# Nanobody replacements against a YceI family protein

A proline, its side chain closed into a nonpolar ring, sits in a loop just ahead of a helix in the YceI family protein from Dyadobacter. Leucines and charged residues surround it at the site considered here. All structures and changes in binding described below were computed, and none was measured.

Target, possibly a single domain: MLAFCMLPFSCIKDHKVEHFIIDKSASAMEWKGYLKDGSGNNGTIKVTGRLFAAEPGMITGGQISFPLSSLININLPTDELKQQLIHHLQSRDFFDMATYPHIRFDIISMVPDKDISHTYHVAGELIMLGKSNPVSFPVKIKLQGERLEVTGETGIDRTLWGMNYASDESAPDGMYVKPGIDVQFKVVALRKVH

Starting nanobody: QVQLQESGGGLVQAGGSLRLSCTYSGQTSSIYLMGWFRQAPGKERETVATIKLSDGSTQYADAVKGRFTISRDNAKDTVYLEMNSLKPEDTAVYYCASWRSVGRSFFQDNWGQGTQVTVSS

Here is the predicted structure of the unmutated complex.
């Protein structure tokens, strides 16, 4: 049995982990933050990294990075206000880009939904401000040839990472921003060619 | 949330003048900025003018500089857009909008329902 185990064990039916490289230009994550009454701001951040698959369409893991230098605001009315918001989000009050230039998400598992086709439940570790917390959410996965597309949405509570600026709900309205951040995303990744 | 009500739209000949009003009410204590925006058919909504409520400072789109004036009446909780030397390309639905401050951050608050301005040639 080990008699056919050559240098790389290539005689064994060993499924190599396939890498899919995230296409930054075709991928997007939209973020939304809110005040108490539902008013808010929205924008985007770039998505980079890779996904790991055991077989076509079976994602087993991933290492995803969101460069904070790529934060963009959409809805504010002037470039000056957009820049002021983005600089504030990059500051120590929020993401502290000077210390932590990237948000990271490490995928631990992907479990198929028993009732909804092409739907999977992702579980992973979200790393912000140097702290790791578990998150899970549903996604839809579509594989066409070399192209893998993952879409979904979820919410996160920024205070779980110690991002506490303006997080006291009992404060006056001018000093409160909801802890909940909604995200919506499309991740496109291309099979790595050897 | 701030409630916004526009008025003063209508039909005017090119070269004419019109004054829009936007009355605001509700949770107004944190309003940082008010503005006028417009959307012509088939086009995206664009900024026309903004005014900071704290100090009255203003900004204008290049297309309206020297022709339009934004102002505020603190006693009436009203922002105005005085439009002079109107051109057919100023034809649009004009919207009032507000932004609130939360510490150092700014958030879109609300939009008005819009008022039609039509400039005939």

Residues are numbered sequentially along each chain, not by an antibody scheme. The starting nanobody could not be placed reliably on the target.

## V102Q+S105V+F106H+F107T

The CDR3 mutant V102Q+S105V+F106H+F107T was predicted to be deleterious and was set aside. It traded both phenylalanines for more polar residues, but neither it nor its parent had a dependable pose from which to read a cause.

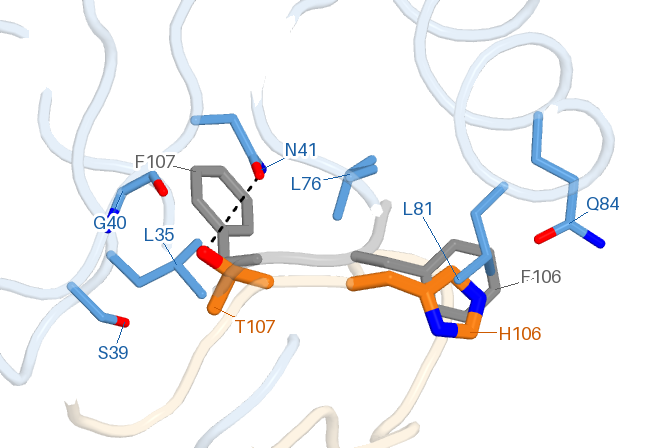
F106H and F107T with target L35, L76, L81 and Q84, showing old side chains in gray, new ones in orange and target residues in blue. In every panel, a dashed line is a polar contact in that particular model; some don't hold up in repeat predictions, and the text doesn't count them.

## L53F+D109S

Computed binding went up with L53F+D109S, in CDR2 and CDR3 respectively, and this became the best design so far. A pose emerged in which F53 made no lasting contact and S109 grazed target S39. Removing a negative charge near target D37 may have helped, but the replacements were not tested separately.

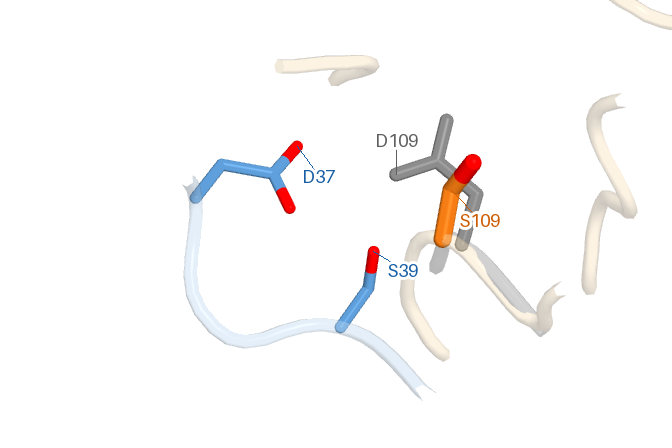
D109S with target D37 and S39.

## R104K

R104K, in CDR3, was predicted to be neutral, so arginine stayed. Lysine reproduced its interactions with the target: packing against H88, a salt bridge to D93 and a backbone hydrogen bond to Y165. Either long, positive side chain seemed to serve.

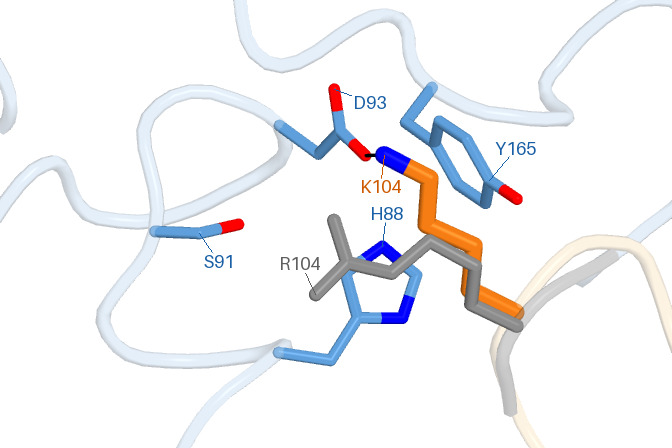
R104K with target H88, D93 and Y165.

## S105G

The CDR3 replacement S105G was expected to enhance affinity and was kept. Serine had hydrogen-bonded to target H88, whereas glycine merely brushed Q84. The pose shifted: binder F106 settled against target L85 and H88, and binder R104 gained a backbone hydrogen bond to H88. Binder T50, R100 and V102 lost their respective contacts with target P77, D37 and L35. Glycine's small size and flexibility probably let the loop fit the helix more closely.

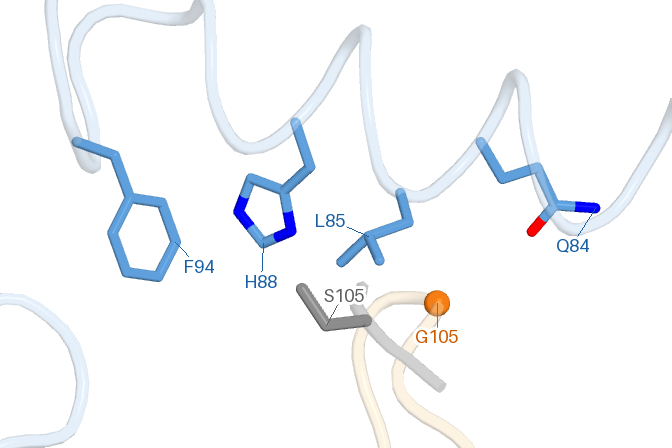
S105G with target Q84, L85 and H88.

## L33F+F107R

L33F+F107R was computed to be strongly unfavorable and was discarded. L33, in CDR1, had rested on target P77, and F107, in CDR3, on target L81. The mutant had no reliable pose. A charge beside that leucine could be costly, although the bulkier F33 may also have contributed.

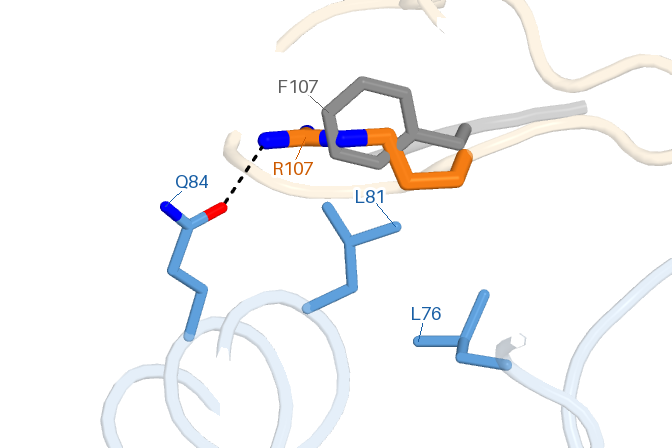
F107R with target L76, L81 and Q84.

## G105P+F107L

Computed binding fell sharply with G105P+F107L, which was not kept. The pose became uncertain, including the contacts of these CDR3 positions with target Q84 and L81. Leucine preserved nonpolar character, so the rigid proline was the likelier culprit, though this was not isolated.

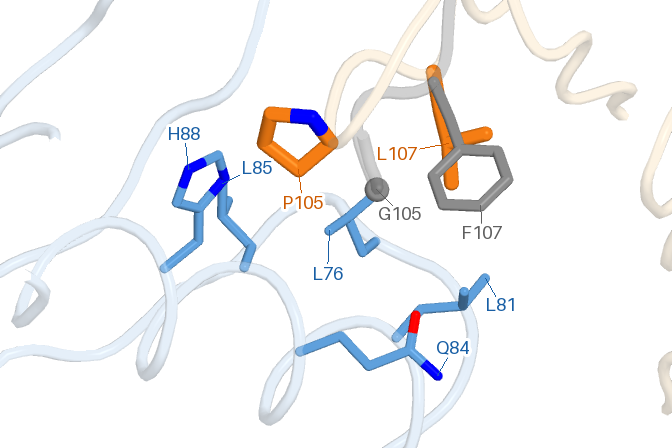
G105P and F107L with target L81, Q84 and H88.

## F106Y

F106Y, also in CDR3, was expected to reduce affinity, and phenylalanine was retained. Its ring had nestled among target L35, L85, H88, F94, M175 and V177, whereas the tyrosine mutant could not be placed with confidence. This largely hydrophobic pocket probably lacked room or a partner for the added hydroxyl.

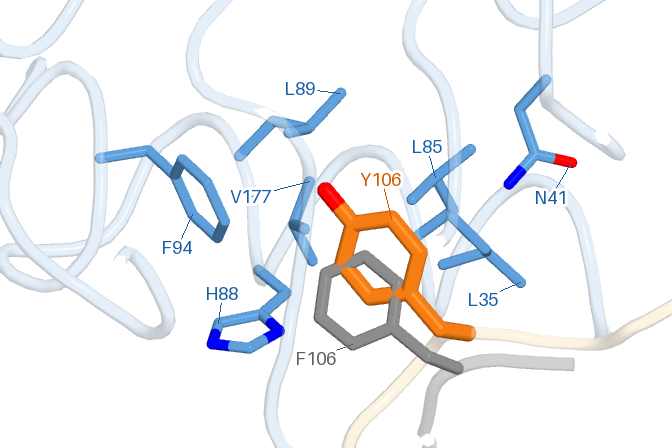
F106Y with target L35, L85, H88, F94 and V177.

## R104G+S109D

The CDR3 pair R104G+S109D was predicted to be deleterious and was dropped. R104 had made a backbone hydrogen bond to target H88, and S109 had skimmed target S39, but no clear pose remained. Both replacements made the loop more negative, which may have suited the nearby target aspartates poorly.

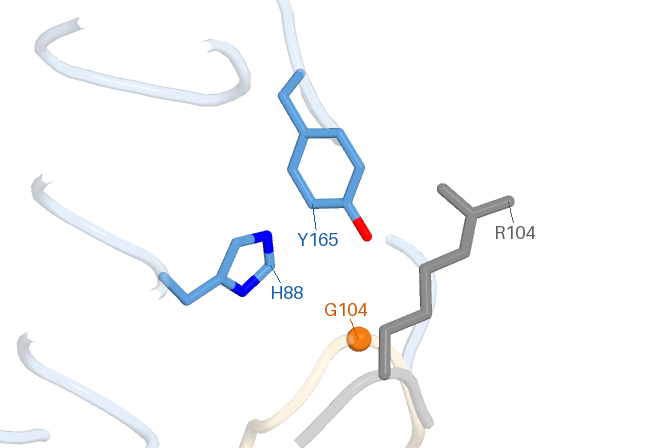
R104G with target H88 and Y165.

## W99Y

W99Y, in CDR3, was predicted to be highly beneficial and gave a new best design so far. Tryptophan had lain against target P77, while tyrosine reached both L76 and P77. Binder L33 also gained contact with target L81, and binder Q59 with target T78. The smaller ring apparently let neighboring residues close in while still covering the proline.

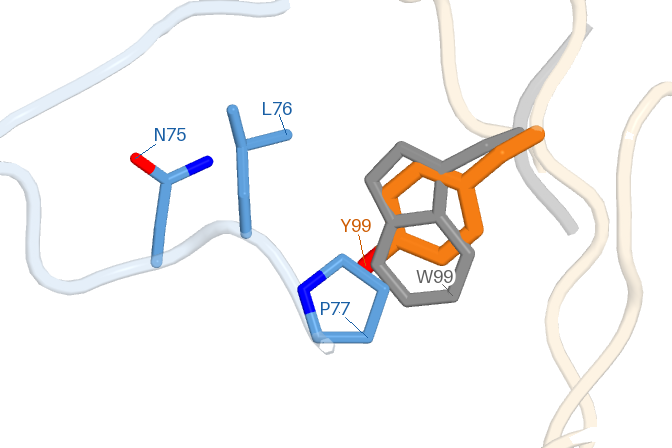
W99Y with target L76 and P77.

## Y32F+G105S+F107R+S109D

Computed binding dropped steeply with Y32F+G105S+F107R+S109D, and the mutant was rejected. No trustworthy pose survived. In CDR1, phenylalanine kept the ring that had met target L81 but lacked the hydroxyl to bond with E80. In CDR3, arginine replaced a ring lying against target L76 and L81, while positions 105 and 109, with little or no contact, reverted to their starting residues. Blame could not be apportioned.

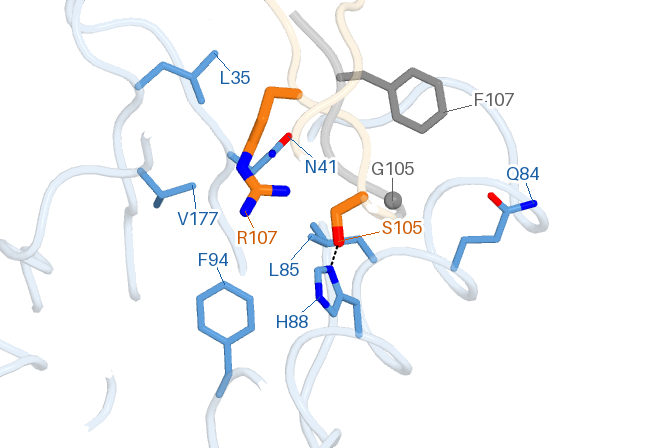
G105S and F107R with target L35, Q84, L85 and H88.

## L33I

The CDR1 replacement L33I was computed to be unfavorable, so leucine stayed. Isoleucine still met target P77 but no longer reached L81. Binder T50 gained contact with P77, and binder Y99 a hydrogen bond to the target's N75 backbone. However, binder Y32, Q59 and R104 lost their hydrogen bond to E80, packing against T78 and salt bridge to D93, respectively. Branching nearer the backbone may have altered the fit.

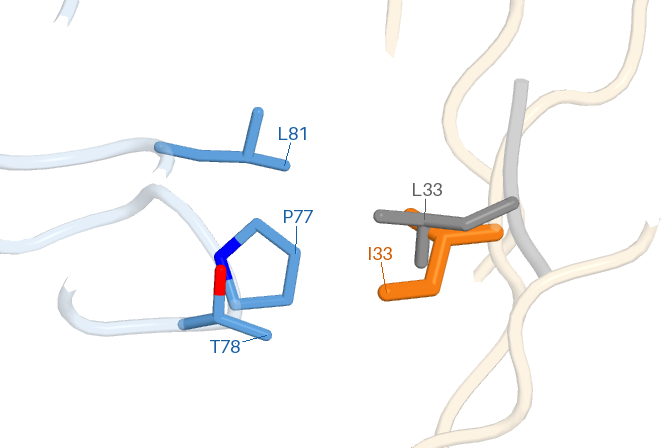
L33I with target P77, T78 and L81.

## Q59P+G105N+F106R+F107N

Q59P+G105N+F106R+F107N was expected to reduce affinity greatly and was not pursued. Its binding mode was unresolved. Proline replaced a CDR2 contact with target T78, and asparagine added bulk beside the target helix. The CDR3 rings that had filled the hydrophobic pocket and covered target L76 and L81 gave way to charged or polar groups, plausibly a major cost.

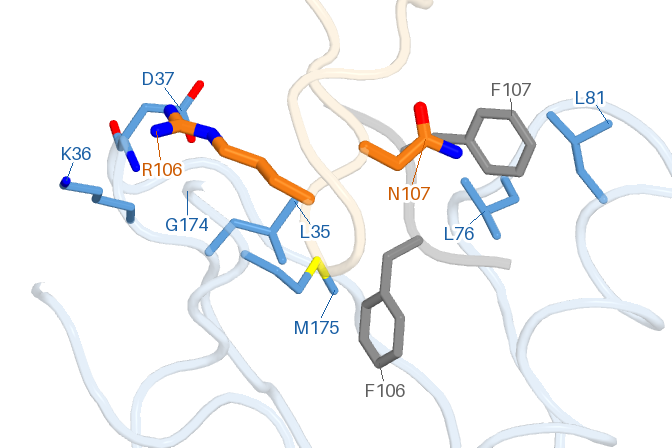
F106R and F107N, overlaid on the earlier design's pose, with target L35, L76, L81 and M175.

## Y99S

Y99S, in CDR3, was predicted to be severely deleterious, and tyrosine was kept. The ring had covered target L76 and P77; with serine, no convincing pose was found. Serine was presumably too short, suggesting that the position needed a ring more than a hydroxyl alone.

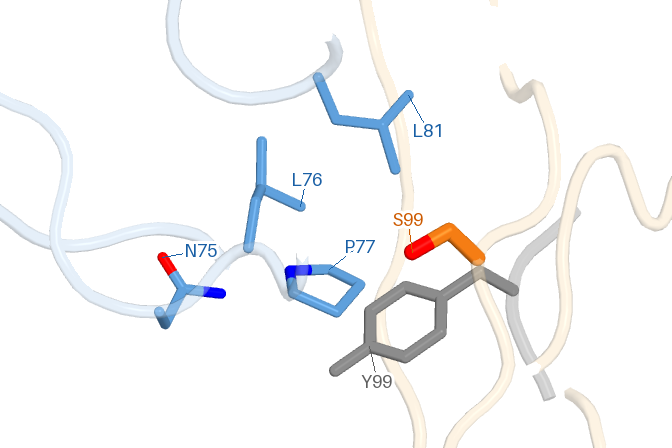
Y99S with target L76, P77 and L81.

## L33Y+K52R+F107I+Q108D

Computed binding rose with L33Y+K52R+F107I+Q108D, and all four were carried forward. In CDR1, Y33 gave up leucine's contact with target P77, lay against T78, E80 and L81, and hydrogen-bonded to E80. In CDR2, R52 preserved lysine's salt bridge to that glutamate. In CDR3, I107 kept target L81 and exchanged L76 for Q84 and L85, while position 108 left target D37 and only grazed L35.

Binder Y32 drew against target E80, and binder T47 and T50 against P77. Binder Q59 lost target T78, and binder R104 lost H88. Fuller engagement of E80 may have helped, but no single replacement could be credited.

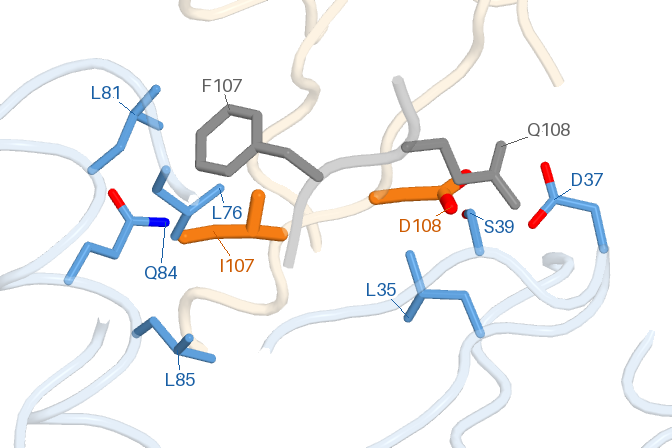
F107I and Q108D with target L35, D37, L81, Q84 and L85.

## Y32R+G103E+R104K+I107T

Y32R+G103E+R104K+I107T was computed to be highly unfavorable and was abandoned. Its pose was indeterminate. CDR1 lost the tyrosine that had engaged target E80 and L81. In CDR3, glutamate added charge where glycine had brushed target M175, and threonine brought polarity to the contact with L81, Q84 and L85. Lysine had earlier maintained the salt bridge to target D93, making it the least likely cause.

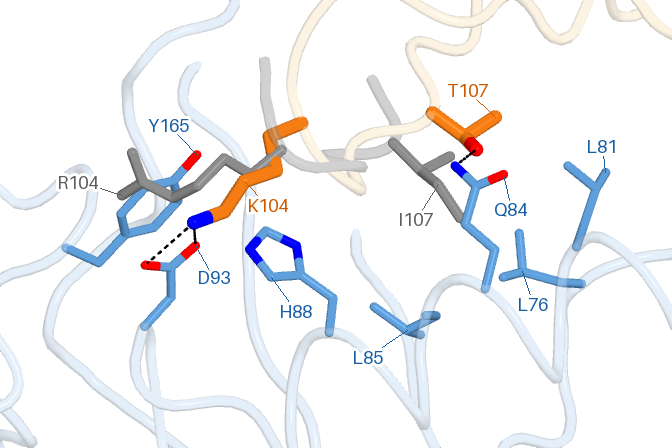
R104K and I107T with target L81, L85, H88 and D93.

## D108Q

The CDR3 reversion D108Q was expected to reduce affinity sharply, so aspartate remained. Both residues only skimmed target L35, with glutamine also brushing G174. Binder T47 lost target P77 and binder I107 lost L85, while binder R104 regained its backbone hydrogen bond to H88. These modest changes did not explain so large an effect.

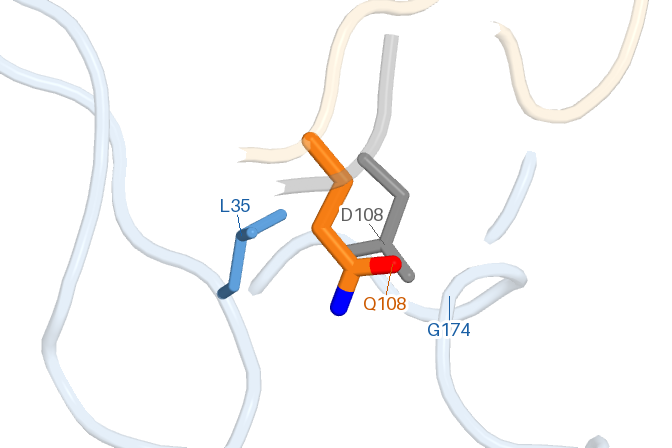
D108Q with target L35 and G174.

## What the target wants from a binder

The best design overall carried L33Y+K52R+L53F+W99Y+S105G+F107I+Q108D+D109S. It had a confidently modelled interface and was predicted to bind far better than the start.

Final nanobody: QVQLQESGGGLVQAGGSLRLSCTYSGQTSSIYYMGWFRQAPGKERETVATIRFSDGSTQYADAVKGRFTISRDNAKDTVYLEMNSLKPEDTAVYYCASYRSVGRGFIDSNWGQGTQVTVSS

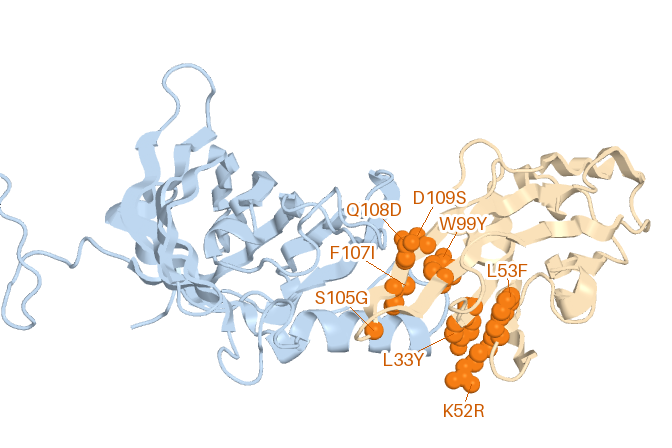
The final complex, with the target in pale blue, the binder in pale orange and side chains differing from the start as orange spheres.

The predictions favored nonpolar cover for the target's loop and helix. Binder Y99 lay over target L76, P77 and L81, with binder F37, T47 and T50 also around the proline. Binder I107 met the helix leucines, and binder F106 ended against target M175 and V177.

Polar partners completed the modelled interface. Binder Y32 and Y33 offered hydrogen bonds to target E80, and binder R52 a positive charge. Binder S101 and the G105 backbone hydrogen-bonded to target Q84. Target D93 paired with binder R104, where lysine had done equally well when tried alone.

At individual binder positions, the predictions favored tyrosine over tryptophan or serine at 99, glycine over serine at 105 and, for unclear reasons, aspartate over glutamine at 108. They argued against isoleucine at 33 and an added hydroxyl at 106. With less certainty, since the evidence came from combined replacements, they also discouraged removing Y32 or placing polar or charged side chains at 106 and 107.